The target, a translation elongation factor-like protein from Mycosphaerellaceae: MSFGTVYTRAGNPRTIAIRAVAVENNLDIDYQNVGPAKGVGQEYLALNPLGKVPTLVRSDGFVLTECIAINLYLAQQNPKTSLLGSTPEQYATIVRWMSFVNNDVYDVLGGWFLPLIGRRPYNKESVLEHMDLTEKRLRMIENQLCKTRYLTGDELTLADLFVCGILASGFQCFFGEEWRESHPEFTRWCRDVYHQEIYQKALAPEKRGKLVEIKIAMPNEPFEDPTKIAR

The starting nanobody: EVQLVESGGGLVQPGGSLRLSCTTSTSLYDIYRMGWYRQAPGKQRELVASIVGDMFTYYADSMKGRFTISRDNARNTVFLEMNNLTTEDTAVYYCNALVITERGERLYYWGQGTQVTVSS

This is the structural model for those sequences.
């Protein structure tokens, strides 16, 4: 009998750490992909009224929403886990980094990112504003990593898995060569976490391997120009 | 200059599946975005799917759930997996590469196209 089901979407950044923790703790989880919120059926909305992912449904019927809660819960299924730190202060700091990235960073990153890949309307000034807001937040991460090997100290924790899970994909479109040169500790850290066995096992087998890093960041321009495509 | 070669088109019955391939002359790491477009007779060329990096995909609404774009970096190849095909999917399918120069110039390269025909 499986531990339960996690409803998610392929490549969902908020689910990567969930997969890593599940593998590390030997939790047998069935992952099921769901559509966007407006495209999901009433059965899913009964589990998650916002239609969002991830949602955990344990085999005995216990339902848990919110990616941070699910991550913490799955890590706690191993009472000897090192992923949640060893003191109340370290635990609080782990949750603080998860909350910061999930709430303060990810929303502003979306305002930069989504217009450039065609998932939101494009406005040049709005994209510039979100680029600036994102940089201020990513600089806080860089500054911390100048002081410690990982986000909370010398050891890998759930904070690193979760934050890398959300931000590593930025290397494929935002964090170009110039950006990486100005954020060397973030870059070192993300490469380190991404290539660790616990993280790699969270990836589909065909996606495992070297972190894809673009040379030139996505330009602040509309996703498509219809006049260039009609030709 | 980036050269693109599509393959995998052909004749298929409704409900069938095809896998299109597009091989590039340049490393996929030097190509900003790979895309699949199609053009049916008498219609404008339309975007089917695109991919940036390994996971930033876009799908036109009518293709969601049936089509999957992916890439093989070692072989410089991008794929379009097409399932549950209907006669409305009949078109010439084109591979596209978007390269962004160090000066920020957007350069578009196109393949010759591969015909997909869905008929009962």
């Amino acid at each position: 009998m499986s531990f339960g089901t996690v409803y998610t979407r392929a490549g969902n950044p908020r689910t990567i750490a969930i997969r890593a923790v599940a593998v590390e703790n030997n939790l047998d989880i069935d992952y099921q992909n769901v559509g966007p919120a407006k495209g999901v059926g009433q059965e899913y909305l009964a589990l998650n009224p916002l239609g969002k992912v991830p949602t955990l449904v344990r085999s005995d019927g216990f339902v848990l929403t919110e990616c941070i809660a699910i991550n913490l819960y799955l890590a706690q299924q191993n009472p000897k886990t090192s992923l949640l730190g060893s003191t109340p202060e370290q635990y609080a700091t782990i949750v603080r980094w998860m909350s910061f990235v999930n709430n303060d960073v990810y929303d502003v990153l979306g305002g930069w990112f989504l217009p450039l890949i065609g998932r939101r309307p494009y406005n040049k000034e709005s994209v510039l504003e979100h680029m600036d807001l994102t940089e201020k937040r990513l600089r806080m991460i860089e500054n911390q990593l100048c002081k410690t090997r990982y986000l909370t100290g010398d050891e890998l924790t759930l904070a690193d898995l979760f934050v890398c899970g959300i931000l590593a994909s930025g290397f494929q479109c935002f964090f170009g060569e110039e950006w990486r040169e100005s954020h060397p500790e973030f870059t070192r850290w993300c490469r380190d976490v991404y290539h660790q066995e616990i993280y790699q096992k969270a990836l589909a087998p065909e996606k495992r391997g070297k972190l894809v890093e673009i040379k030139i960041a996505m330009p602040n321009e509309p996703f498509e120009d219809p006049t260039k495509i009609a030709r | 200059e980036v050269q693109l070669v599509e393959s995998g088109g052909g004749l298929v019955q409704p409900g069938g599946s095809l896998r299109l391939s597009c091989t590039t002359s340049t490393s996929l790491y030097d190509i900003y975005r790979m895309g699949w477009y199609r053009q049916a007779p008498g219609k404008q060329r339309e975007l089917v799917a695109s991919i940036v990096g390994d996971m930033f995909t876009y799908y036109a609404d009518s293709m969601k759930g049936r089509f999957t774009i992916s890439r093989d970096n070692a072989r410089n190849t991008v794929f379009l997996e097409m399932n549950n095909l209907t006669t409305e999917d009949t078109a010439v399918y084109y591979c596209n590469a978007l390269v962004i120069t160090e000066r920020g110039e957007r350069l578009y390269y196109w393949g010759q196209g591969t015909q997909v025909t869905v008929s009962s």

The structures and effects described here are predictions from a structural model, plausible but untested. Numbering is sequential along each chain and follows no antibody scheme.

The site has two main parts. The binder's CDR2 meets a largely nonpolar patch at target F113, S169 and C173, bordered by Q172, K207 and R119. CDR1, CDR3 and the framework lie along the target's tail, from V212 onward, where hydrophobic and charged residues are interspersed.

Round 1 tries S50->F in CDR2, which is predicted to leave binding about the same. Serine only grazes target F223, whereas phenylalanine rests against target I117. The pose shifts, trading contacts elsewhere, and the starting design remains the current lead.

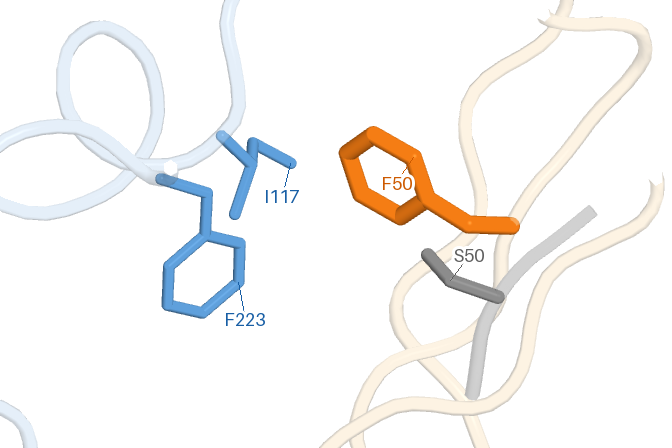
S50->F, with the old side chain in gray, the new one in orange, and target I117 and F223 in blue. Throughout, dashed lines are the polar contacts of just the one model drawn; only those that persist from model to model count as bonds in the text.

Under round 2's CDR1 substitutions, Y29->V and Y32->S, predicted binding is better. Valine keeps the contact with target V212, while serine gives up the one with M218. The binder resettles, bringing its Y37 and R45 against target T227 and its V52 against target F223. Shedding bulk may permit this fit, though neither substitution is tested alone. Both carry forward.

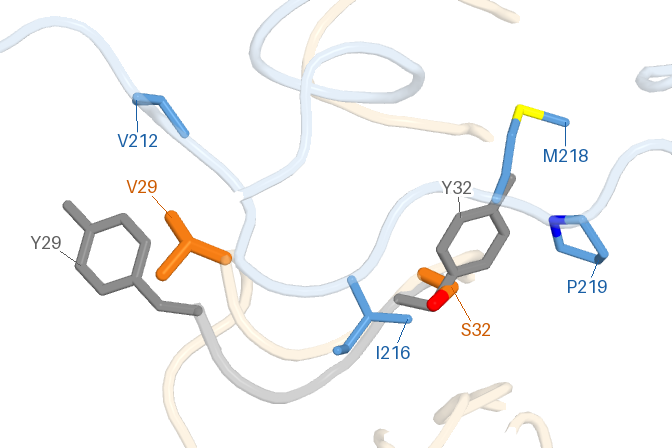
Y29->V and Y32->S beside target V212, I216, M218 and P219.

With G53->D in round 3, modelled binding weakens sharply. Aspartate presses against target Q172, which this CDR2 glycine hardly reaches, and binder N96 loses target P226. The loop may lack room for a charged side chain here, or need a backbone shape that favors glycine.

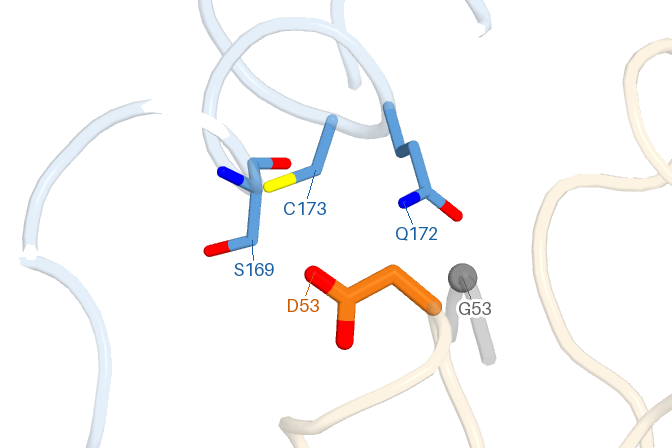
G53->D with target S169, Q172 and C173.

Round 4 makes V29->S, and the expected consequence is stronger binding. Valine's packing against target V212 gives way to glancing contact along V212 to K215. The contacts do not explain the gain, although a small polar group may suit this stretch of backbone. S29 joins the current lead.

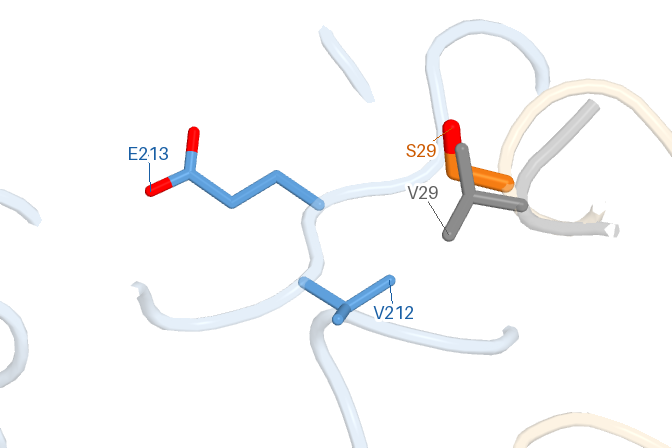
V29->S next to target V212 and E213.

Following F56->Y in CDR2 and Y108->E in CDR3 in round 5, computed binding is essentially unaltered. The new tyrosine keeps target F113 and C173 and exchanges S169 for I117. Glutamate forfeits a hydrogen bond to target E224 and packing against P226 and I229, but binder R33 and Y37 engage E224, perhaps compensating. Neither substitution is kept.

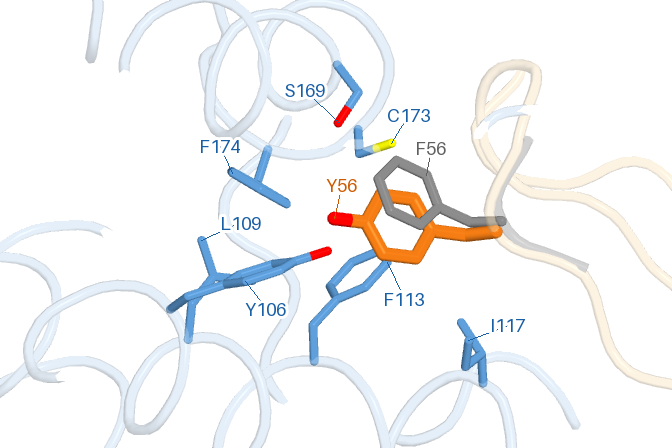
F56->Y among target residues including F113, I117, S169 and C173.

Against the current lead, round 6's I31->F and D54->W are predicted to make a far poorer binder. CDR1 position 31 only brushes target I214 with either side chain. In CDR2, aspartate makes a side-chain hydrogen bond to target Q172 and a salt bridge to K207. Tryptophan loses these, though it touches both residues and retains the backbone bond to Q172. Lost polar pairing is a plausible cause, but this round does not isolate it.

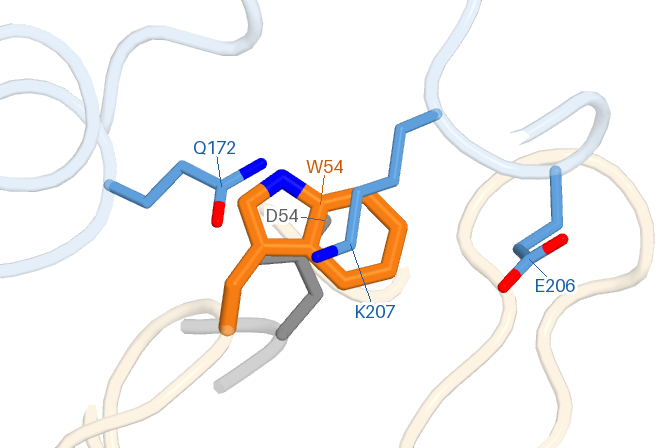
D54->W with target Q172, E206 and K207.

Under I100->L and R106->Q, both in CDR3, predicted binding in round 7 is largely unaffected. Leucine covers target I216 and P219 as isoleucine does, and also reaches F223. Glutamine trades arginine's contact with target P219 and salt bridge to E221 for contact with F223 and a hydrogen bond to the E224 backbone. The exchanges appear to balance, and the current lead stands.

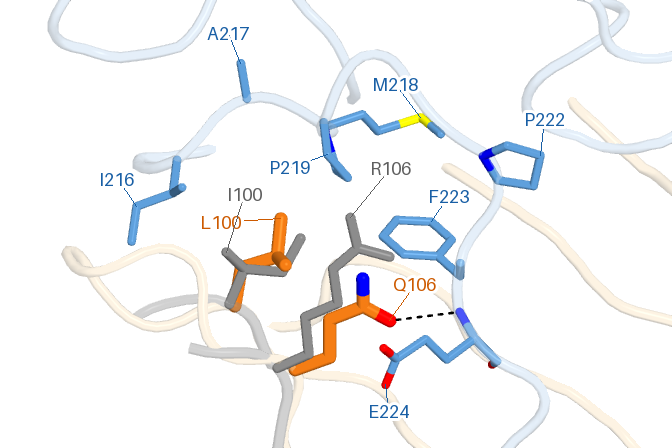
I100->L and R106->Q along target I216, P219, F223 and E224.

With G53->Q and D54->E in round 8, binding is expected to weaken greatly. Glutamine adds a hydrogen bond to the backbone of target Q172. Glutamate preserves the salt bridge to target K207 but loses aspartate's hydrogen bonds to Q172. Either substitution could be responsible, but keeping the negative charge does not protect this pair.

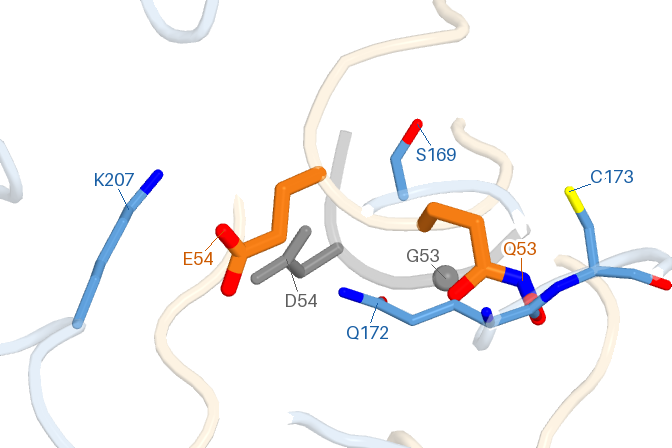
G53->Q and D54->E near target S169, Q172, C173 and K207.

The modelled consequence of E102->D in round 9 is preserved binding. The shorter CDR3 side chain loses its salt bridge to target K215 and most of its contact with I216, suggesting that these add little overall. The current lead is unchanged.

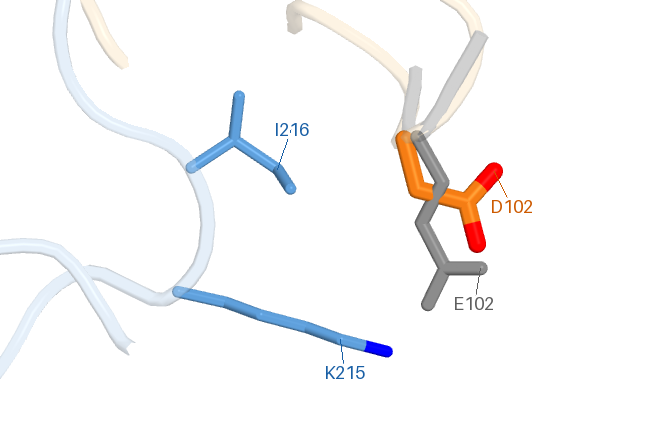
E102->D beside target K215 and I216.

Following F56->I and E102->L in round 10, predicted binding is reduced. Isoleucine touches target F113 and I117 but misses S169 and C173, which the ring reaches. Leucine stays against target I216 but cannot pair with K215. A less completely filled CDR2 patch could explain the decline, though the two effects cannot be separated.

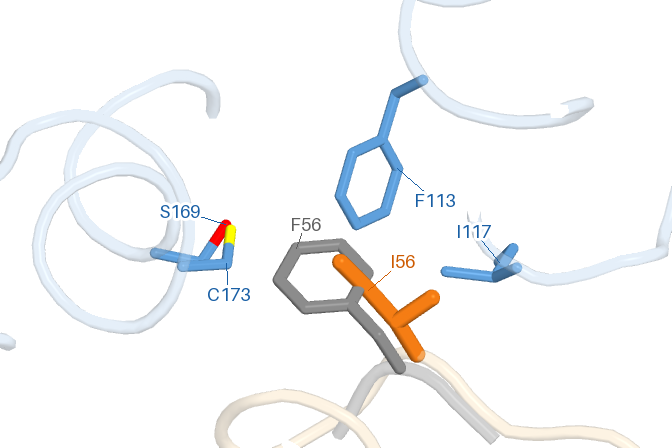
F56->I with target F113, I117, S169 and C173.

Round 11's S29->N is predicted to give a poorer binder than the current lead. Both side chains merely skim target V212 to K215, so the local contacts offer no explanation. Elsewhere, binder D54 loses its salt bridge to target K207, which may be incidental.

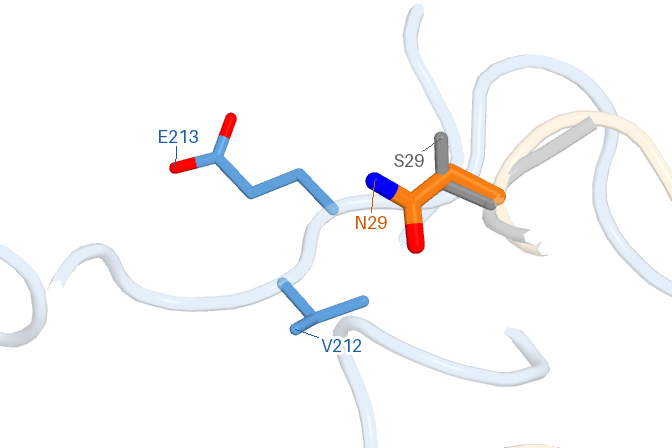
S29->N next to target V212 and E213.

Under D54->K in round 12, computed binding is far worse. The binder cannot be placed reliably, so its new contacts are unknown. Lysine cannot accept hydrogen bonds as aspartate's side chain does, and would bring positive charge toward target K207. This single substitution supports the view that the position is sensitive.

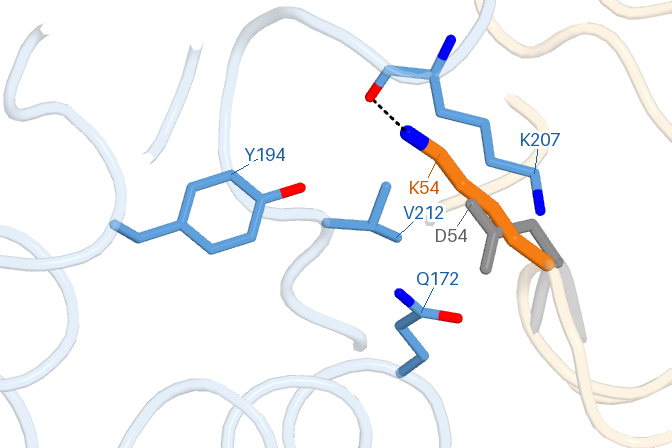
D54->K with target Q172, Y194, K207 and V212.

With R106->K in round 13, predicted binding holds steady. Lysine loses the packing against target P219 but keeps the salt bridge to E221 and adds one to E224. Either positive side chain seems to suit this acidic stretch, and arginine stays.

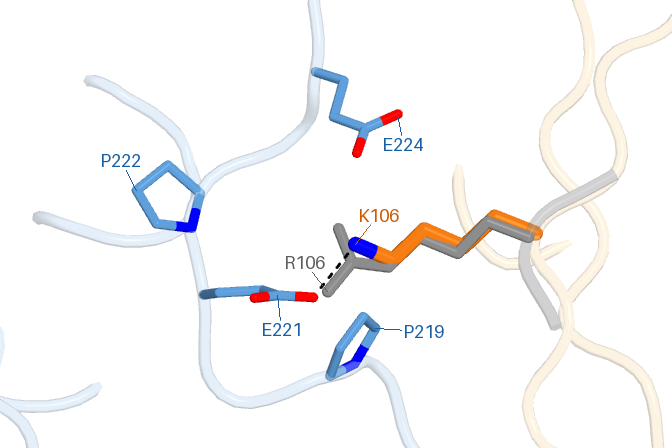
R106->K near target P219, E221, P222 and E224.

Round 14 combines Y58->S and R106->E, with weakened binding as the expected consequence. In CDR2, serine loses tyrosine's contact with target G118. Glutamate gives up the salt bridge to target E221 and bonds to the E224 backbone, close to that residue's own negative charge. Lost packing and repulsion may each contribute.

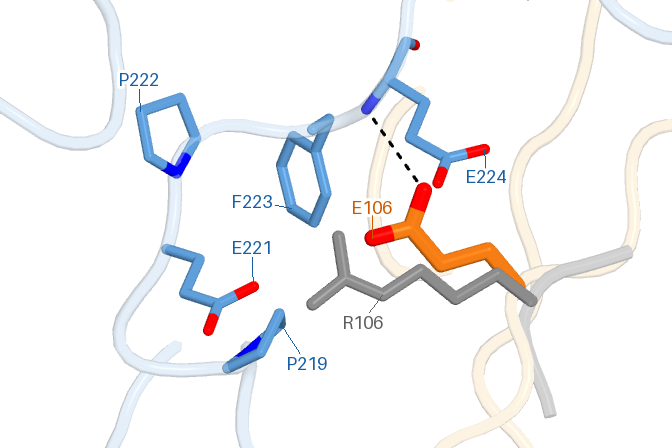
R106->E among target P219, E221, F223 and E224.

Following V99->S and E102->S in round 15, modelled binding is enhanced. CDR3 position 99 has no lasting target contact before or after, and S102 drops the salt bridge to target K215 and only grazes I216. Binder S29 now lies against target K215, pairs with it backbone to backbone, and hydrogen-bonds to the E213 backbone. The substitutions may together let CDR1 settle closer, outweighing the loss of binder D54's salt bridge to target K207. Both carry forward.

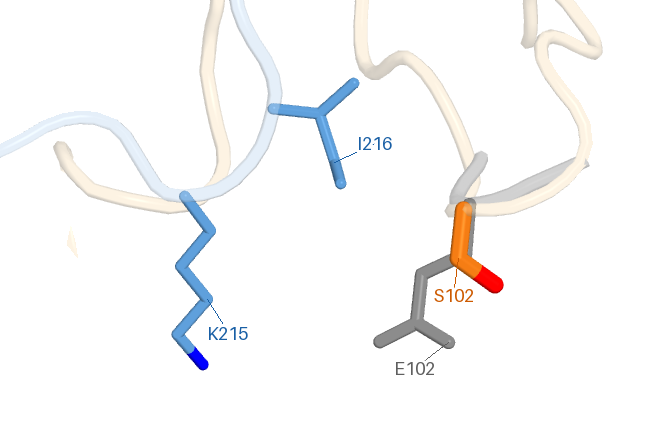
E102->S beside target K215 and I216.

Against the current lead, S29->R and T57->K in round 16 are predicted to leave a poorer binder. Arginine retains serine's bonds to the target backbone but sits near the like charge of target R180. In CDR2, lysine loses threonine's hydrogen bonds to target R119, another positive residue. Repulsion at either place could account for the result.

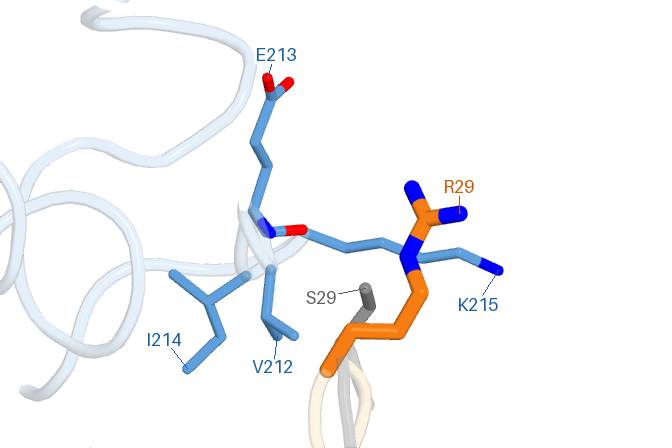
S29->R along target V212, E213, I214 and K215.

The best design overall comes from round 15 and carries Y29->S, Y32->S, V99->S and E102->S. It is predicted to bind far better than the start, with a confidently modelled interface.

Its sequence: EVQLVESGGGLVQPGGSLRLSCTTSTSLSDISRMGWYRQAPGKQRELVASIVGDMFTYYADSMKGRFTISRDNARNTVFLEMNNLTTEDTAVYYCNALSITSRGERLYYWGQGTQVTVSS

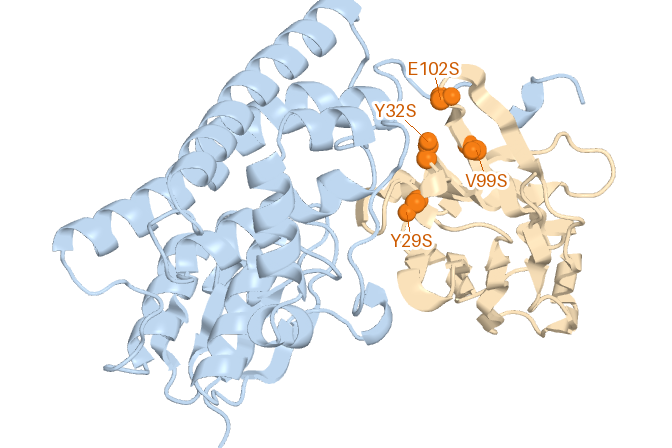
The final complex, with the target in pale blue, the binder in pale orange, and side chains that differ from the start as orange spheres.

For this target, the predictions favor conserving CDR2: glycine at 53, aspartate at 54 to hydrogen-bond with target Q172, and an aromatic ring at 56 against target F113 and C173. Binder V52 and M55 add hydrophobic packing, and T57 bonds to target R119.

Along the tail, they favor serine at binder position 29, against the target backbone, and small polar residues at 32, 99 and 102, though those serines were only tried in pairs. Isoleucine or leucine at 100 covers target I216 and P219, and arginine or lysine at 106 pairs with target E221, with glutamine apparently tolerated. Binder R33 and L98 meet target F223, while the binder's aromatic Y37, Y108 and W110 gather around target P226.

The predictions argue most strongly against replacing binder G53 or D54. They also disfavor larger residues at 29 and, more tentatively, losing the rings at 56 or 58, positive charge at 57 and negative charge at 106. A salt bridge from position 102 appears dispensable.